# Fitting a nanobody to a Fido domain-containing protein

The target, a Fido domain-containing protein: MIDLQIVEEYHNALIDQFGGNKGVRDIAGLEAALARPYMTFDQQDLYPTAIDKAAAVFESVIINHPFVDGNKRVAYLLLRLTLRDAHITMLASQIEKYDMAVSASMGHINFDQIKAWITQHSIKTQ

The starting binder, a nanobody: QVQLVESGGGVVQPGRSLRLSCAASGSTFSIDIMGWYRQAPGKQRELVASILVDDGGTNYADSVKGRFTISRDNSKNTMYLQMNSLKPEDTAVYYCYAYATTSGSLVSGRLYQYWGQGTQVTVSS

Here is the predicted structure of the unmutated complex.
Amino acid sequence: MIDLQIVEEYHNALIDQFGGNKGVRDIAGLEAALARPYMTFDQQDLYPTAIDKAAAVFESVIINHPFVDGNKRVAYLLLRLTLRDAHITMLASQIEKYDMAVSASMGHINFDQIKAWITQHSIKTQ
Amino acid sequence: QVQLVESGGGVVQPGRSLRLSCAASGSTFSIDIMGWYRQAPGKQRELVASILVDDGGTNYADSVKGRFTISRDNSKNTMYLQMNSLKPEDTAVYYCYAYATTSGSLVSGRLYQYWGQGTQVTVSS
Repeated sequence: MIDLQIVEEYHNALIDQFGGNKGVRDIAGLEAALARPYMTFDQQDLYPTAIDKAAAVFESVIINHPFVDGNKRVAYLLLRLTLRDAHITMLASQIEKYDMAVSASMGHINFDQIKAWITQHSIKTQ
Repeated sequence: QVQLVESGGGVVQPGRSLRLSCAASGSTFSIDIMGWYRQAPGKQRELVASILVDDGGTNYADSVKGRFTISRDNSKNTMYLQMNSLKPEDTAVYYCYAYATTSGSLVSGRLYQYWGQGTQVTVSS
């Protein structure tokens, strides 16, 4: 499970360095977003792969918008770190990352499309 | 453990340019934010510029906007600060810093701030 405290500490660092307002606007929405990748149904993982988990946490932070500011940046950070633990490295350009995050925030791409995007823009290093 | 090594400091005349470099090394870390602070004698350390590794987003102190540019080499763990139109008030020790997560895990990892040893920049006639 993703540690709520480390995510809040990272959000604070992002705001300190890049501006915006600190704070969690919706704590229940944040907790739900961080829990989603580890949900089970009938004792089976709903998000069994690292790419599934990364897409789930990314989408939920984008949709739930739990922070006052910096939601896209935190969402992508959580995506990247989830993949790194599985030895998957993102290769996307800055423009590609921005376009994907905006599309997700506008509801123009869904969970399956986010997974496909990750697959297309990553490489397994081990 | 992340190690940060600055280079490129020196003594220059007003109006001239310098380019600082910060090379990051270490294993089992995710570097997420990098940047520069500076500290003039008798003053508090102040933020100069930051760059977010993920999206390349940047932020600058008002006093350096339009004159300084932070950038990062995608193929290297190296960050640069191009300092143009230098002024005497830019005289300071410049420190590279980084925020990094140890062990690469959000479950038990920790967010650390790392600092270089600093490089002196002196702008004087």

The site is mostly helical. The binder's CDR1 loop meets the target's Tyr10, Arg80 and Arg84, while CDR2 covers Phe18, Arg73 and Gln94. CDR3 reaches from the target's Gln17 to a hydrophobic patch formed by Ile2, Leu78 and Leu81. Numbering runs sequentially along each chain and follows no antibody scheme.

All structures and binding effects here are computed, not measured. Each mutant is compared with the baseline, meaning the best design so far.

## CDR3 and the edges of the site

Q: The binder's Ser105 only grazes the target's Asp85. Does Ser105His cost any binding?

A: No, predicted binding holds, and the baseline stays. Histidine brushes the target's Ile6, Leu81, Arg84 and Asp85, apparently too lightly to matter.

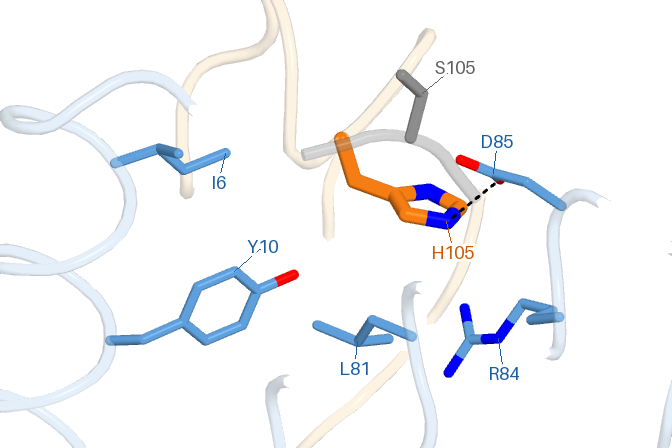
Ser105His, with the old side chain gray, the new one orange, and target residues Ile6, Leu81, Arg84 and Asp85 blue. Throughout, dashed lines are the polar contacts of just the one model drawn; only those that persist from model to model count as bonds in the text.

Q: The binder's Asp55 forms a salt bridge with the target's Arg73 and a backbone hydrogen bond to its Gln94. Suppose we introduce Asp55Asn. What happens?

A: Binding is expected to weaken. Asparagine merely rests against the target's Gln94, and both bonds disappear. This basic neighborhood probably favors a negative charge.

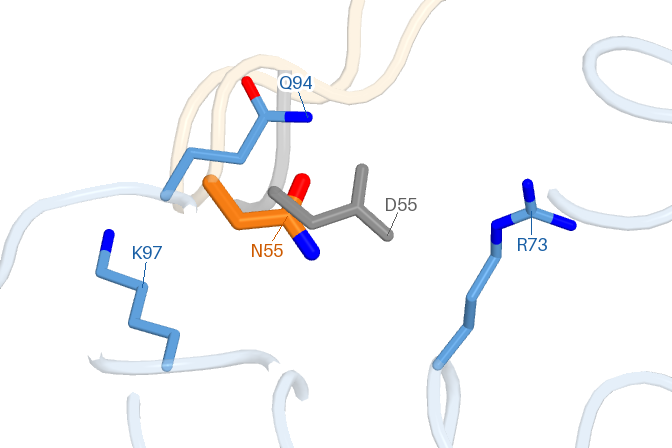
Asp55Asn beside the target's Arg73, Gln94 and Lys97.

Q: The binder's Leu106 sits in the hydrophobic patch and pairs backbones with the target's Asp3. If my budget covers only improvements, does Leu106Val qualify?

A: It doesn't; computed binding is flat. Valine loses the backbone hydrogen bond but still packs against the patch, which seems to be enough.

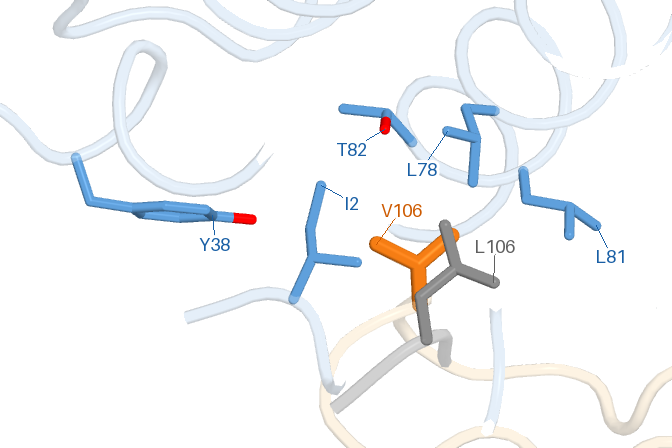
Leu106Val among the target's Ile2, Leu78 and Leu81.

Q: The binder's Ser30 hydrogen-bonds to the target's Arg80 and Arg84. Does Ser30Gly damage binding?

A: It doesn't; predicted binding improves, and this becomes the baseline. Glycine makes little contact, and the binder's Asp32 loses its salt bridge to the target's Arg80. However, the binder's Gly104 gains a backbone hydrogen bond to the target's Arg84, so a more flexible CDR1 may let the loops settle differently.

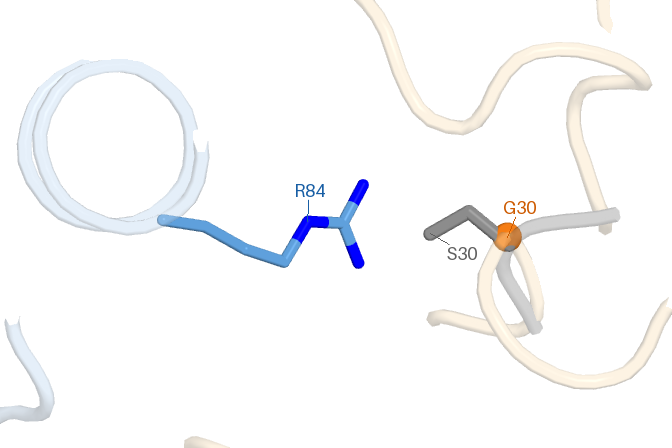
Ser30Gly near the target's Arg84, with the old binder laid onto the new pose.

Q: The binder's Val107 hardly reaches the target's Met1 and Asp3. Would Val107Ser make the binder better?

A: The prediction says yes, so it joins Ser30Gly in the baseline. Serine's contacts are just as faint, though the binder's Thr101 now meets the target's Ile6. A polar side chain may suit this apparently exposed spot.

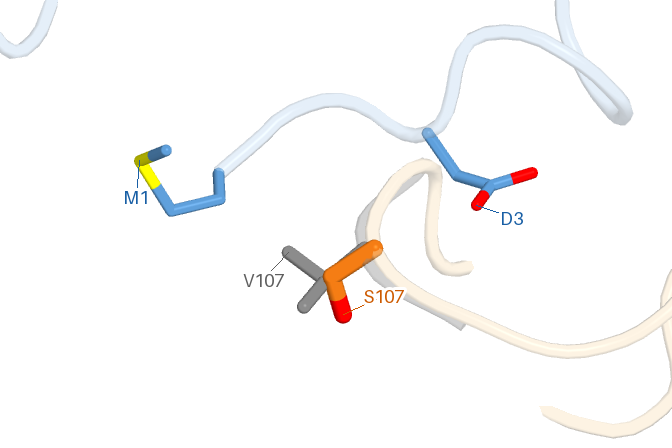
Val107Ser beside the target's Met1 and Asp3.

Q: The binder's Leu106 now touches the target's Tyr10 as well as the hydrophobic patch. Does Leu106Lys cost us anything?

A: Yes, predicted binding falls sharply. Lysine abandons the patch and only skims the target's Asp85. Since valine is tolerated here, the likely problem is the cost of burying a charge.

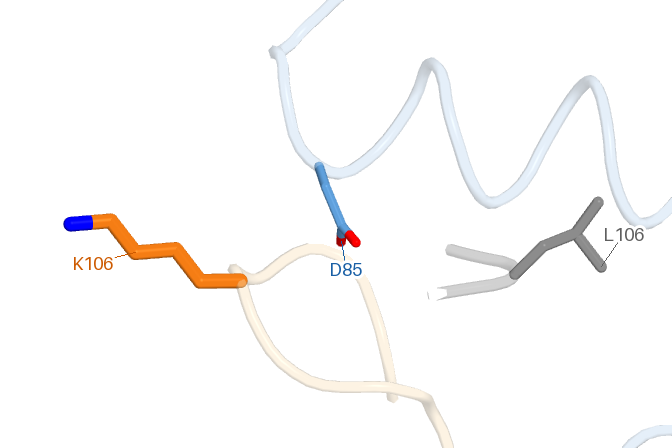
Leu106Lys near the target's Asp85, with the old binder laid onto the new pose.

Q: The binder's Ser107 lies loosely beside the target's Met1 and Asp3. What would happen with Ser107Asn?

A: Little change is predicted, so serine stays. Asparagine is similarly detached, which fits the idea that polarity matters more here than any particular contact.

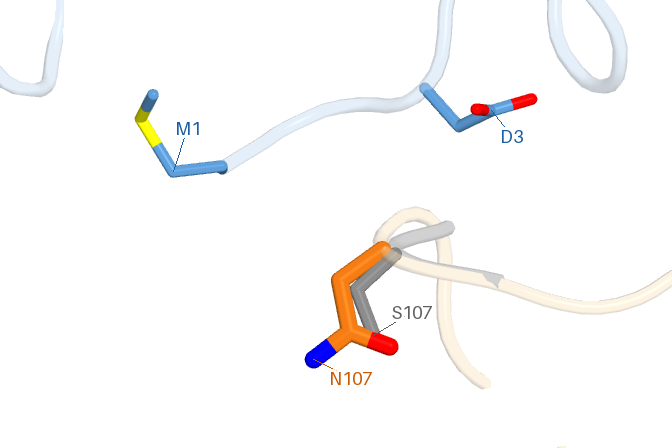
Ser107Asn beside the target's Met1 and Asp3.

## Around the target's Tyr10 and Arg80

Q: The binder's Thr101 rests on the target's Ile6 and Tyr10. Does Thr101Tyr earn a place on an improvements-only budget?

A: No, modelled binding drops steeply. Tyrosine keeps those contacts and adds the target's Arg84, but the binder's Gly104 and Leu111 lose backbone hydrogen bonds to the target. The large ring probably pushes CDR3 out of position.

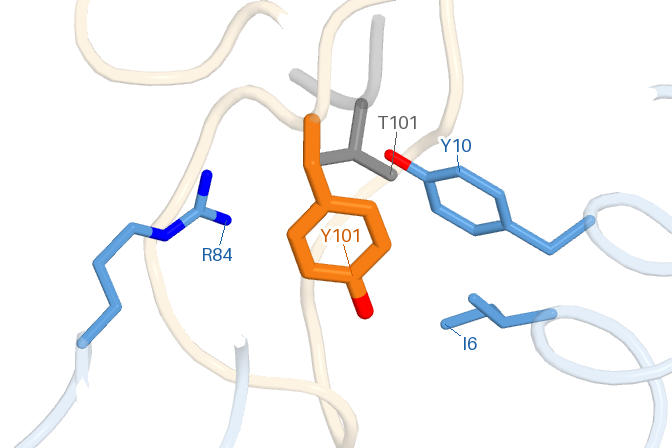
Thr101Tyr with the target's Ile6, Tyr10 and Arg84.

Q: The binder's Leu111 lies against the target's Glu9 and Tyr10, with a backbone hydrogen bond to the former. Is Leu111Val damaging?

A: It is; predicted binding suffers badly. Valine keeps the same partners, while the binder's Thr101 slips off the target's Ile6. The contacts alone don't explain so large a drop.

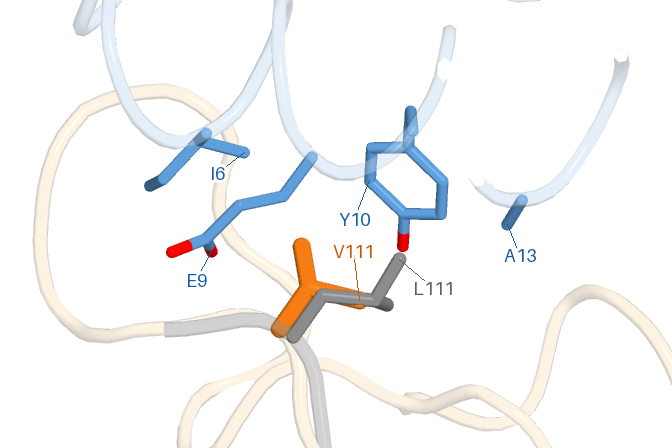
Leu111Val with the target's Ile6, Glu9, Tyr10 and Ala13.

Q: In CDR2, the backbone of Val53 hydrogen-bonds to the target's Arg80. Would Val53Tyr be an improvement?

A: Probably not; it is predicted to be worse. Tyrosine loses that bond and scarcely contacts the arginine, perhaps because accommodating the ring shifts the backbone.

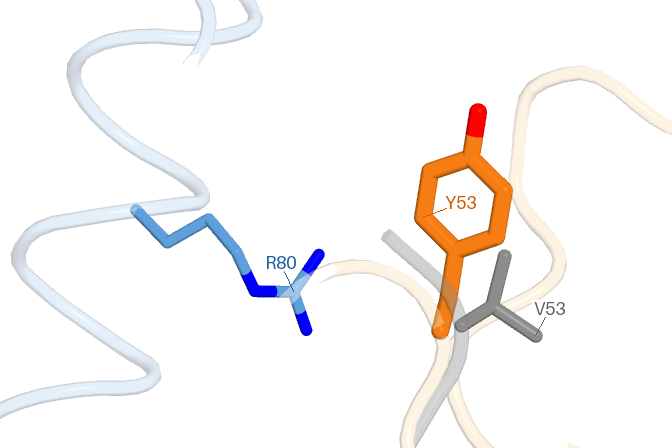
Val53Tyr beside the target's Arg80.

Q: The binder's Asp32 now hydrogen-bonds to the target's Tyr10 and forms a salt bridge with its Arg84. Is there a cost to Asp32Ile?

A: None is predicted, but there is no gain, so aspartate stays. Isoleucine nestles against the target's Tyr10 and Leu77, and the nearby CDR1 backbone bonds to the target's Arg80. These contacts plausibly offset the lost polar ones.

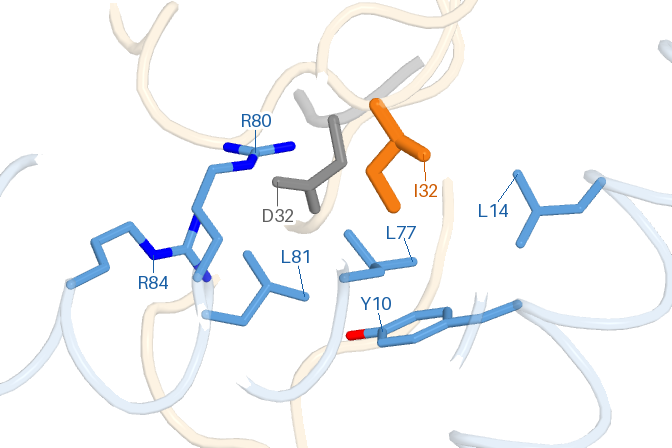
Asp32Ile among the target's Tyr10, Leu77, Arg80 and Arg84.

## CDR2 and the target's Phe18

Q: The binder's Gly57 has only glancing contact with the target's Phe18, Gln94 and Lys97. Suppose we make Gly57Asp. How does binding respond?

A: It is predicted to improve, and the substitution enters the baseline. Aspartate leans on the target's Phe18 and forms a salt bridge with its Arg73. The gain likely comes from placing an acid within reach of that positive charge.

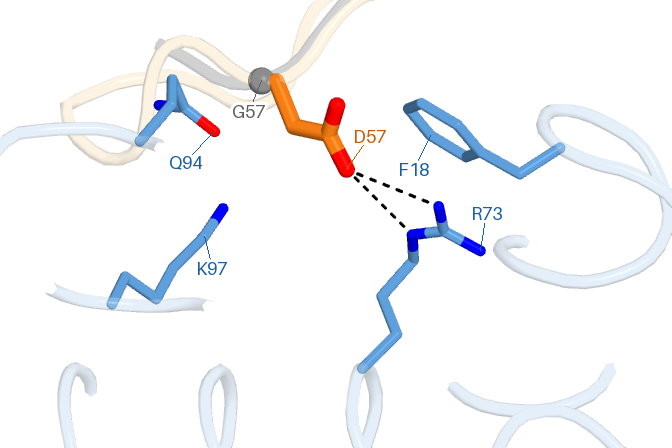
Gly57Asp with the target's Phe18, Arg73, Gln94 and Lys97.

Q: The binder's Leu52 packs against the target's Leu14, Phe18 and Arg73. If I can pay only for better binders, does Leu52Ser qualify?

A: It doesn't; computed binding goes far down. Serine only brushes the target's Phe18 and Arg80, and the binder's Val53 and Asp55 lose contacts too. Leucine's hydrophobic bulk appears to anchor CDR2.

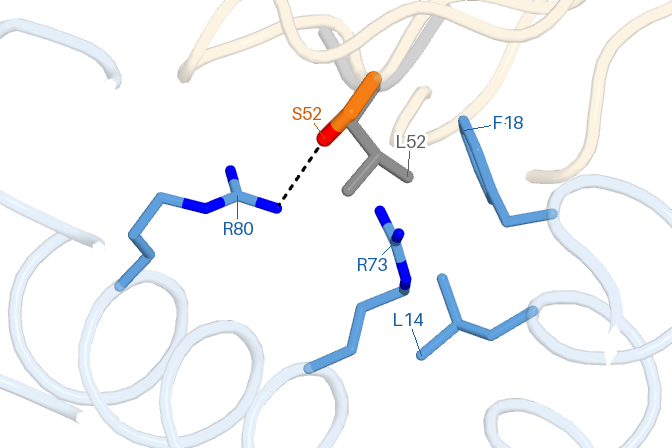
Leu52Ser with the target's Leu14, Phe18, Arg73 and Arg80.

## CDR3 along the target's first helix

Q: The binder's Leu111 still sits on the target's Glu9 and Tyr10. Does Leu111Ile harm binding?

A: It does; predicted binding weakens. The local contacts survive, though the binder's Asp55 and Asp57 lose some of theirs. Isoleucine and valine both branch next to the backbone, a shape that may fit poorly here.

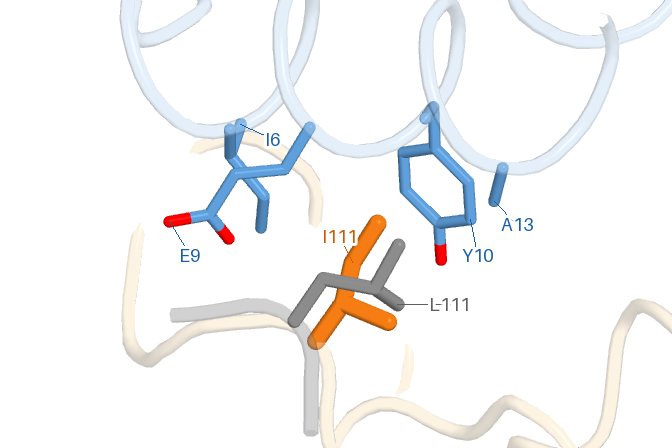
Leu111Ile with the target's Ile6, Glu9, Tyr10 and Ala13.

Q: The binder's Ser108 just reaches the target's Ile6. Would Ser108Gly help?

A: Probably not; modelled binding looks unchanged. Glycine grazes the target's Asp3 and Ile6, and the serine side chain seems to contribute little.

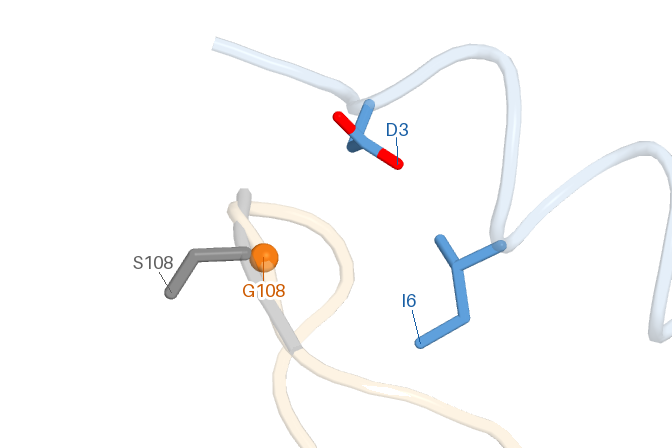
Ser108Gly near the target's Asp3 and Ile6.

Q: In the current baseline, the binder's Thr101 leans on the target's Tyr10. Does Thr101Asn sacrifice any binding?

A: No, it is expected to hold steady. Asparagine trades the target's Tyr10 for its Ile6. Set against the tyrosine result, this suggests that modest size matters more than the exact partner.

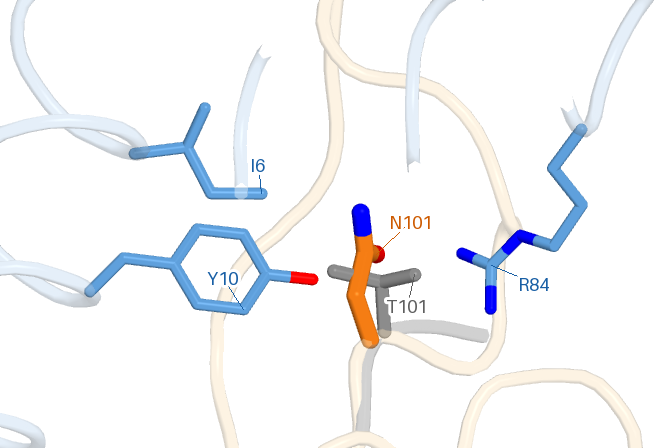
Thr101Asn with the target's Ile6, Tyr10 and Arg84.

Q: The binder's Tyr97 presses against the target's Gln17 and hydrogen-bonds to it. What would Tyr97Phe do?

A: Very little, by the prediction. Phenylalanine gives up the hydrogen bond but keeps the packing, so the hydroxyl looks dispensable.

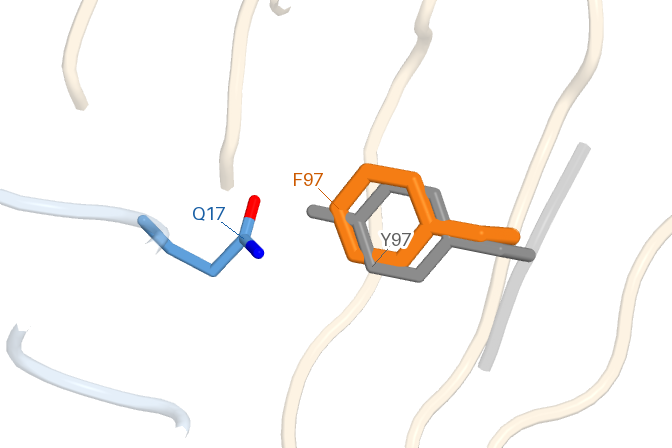
Tyr97Phe beside the target's Gln17.

Q: The binder's Gly109 makes faint contact with the target's Ile6. Does Gly109Tyr make the cut if only gains are funded?

A: No, predicted binding is much weaker. Tyrosine hydrogen-bonds to the target's Asp85 and Leu81 backbone, but the binder's Phe29, Leu52 and Val53 all lose contacts. Making room for the ring probably shifts the whole binder.

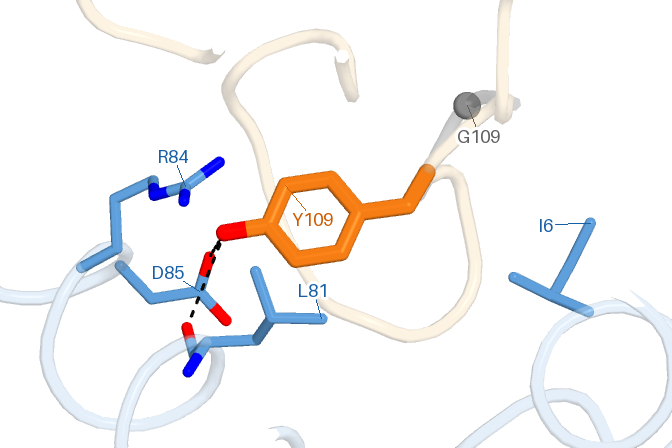
Gly109Tyr with the target's Ile6, Leu81, Arg84 and Asp85, the old binder laid onto the new pose.

## The whole interface

The best design combines Ser30Gly, Gly57Asp and Val107Ser, and is predicted to bind far better than the start.

Its sequence: QVQLVESGGGVVQPGRSLRLSCAASGSTFGIDIMGWYRQAPGKQRELVASILVDDGDTNYADSVKGRFTISRDNSKNTMYLQMNSLKPEDTAVYYCYAYATTSGSLSSGRLYQYWGQGTQVTVSS

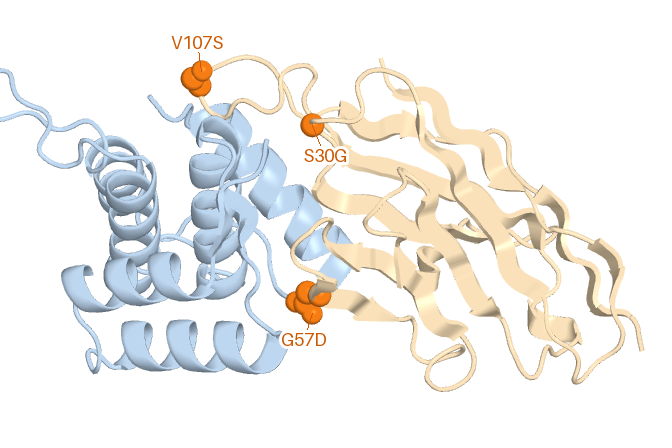
The final complex, with the target pale blue, the binder pale orange and the side chains that differ from the start as orange spheres.

The predictions favor a binder built on hydrophobic anchors. Its Leu52 covers the target's Leu14 and Phe18, and its Leu106 fills the patch around the target's Leu78, where valine also serves. Against the target's Glu9 and Tyr10, binder position 111 prefers leucine to either valine or isoleucine.

Around these anchors, they favor acids at binder positions 55 and 57, which end up paired with the target's Lys97 and Arg73, respectively. They also favor glycine at binder position 30 and small polar residues at 101 and 107, while either tyrosine or phenylalanine suits 97.

The changes to avoid in the binder are shrinking Leu52 to serine, putting lysine at 106, neutralizing Asp55, and adding a bulky ring at 53, 101 or 109. Even when such a ring makes new contacts, the predictions favor preserving the fit of the surrounding loops.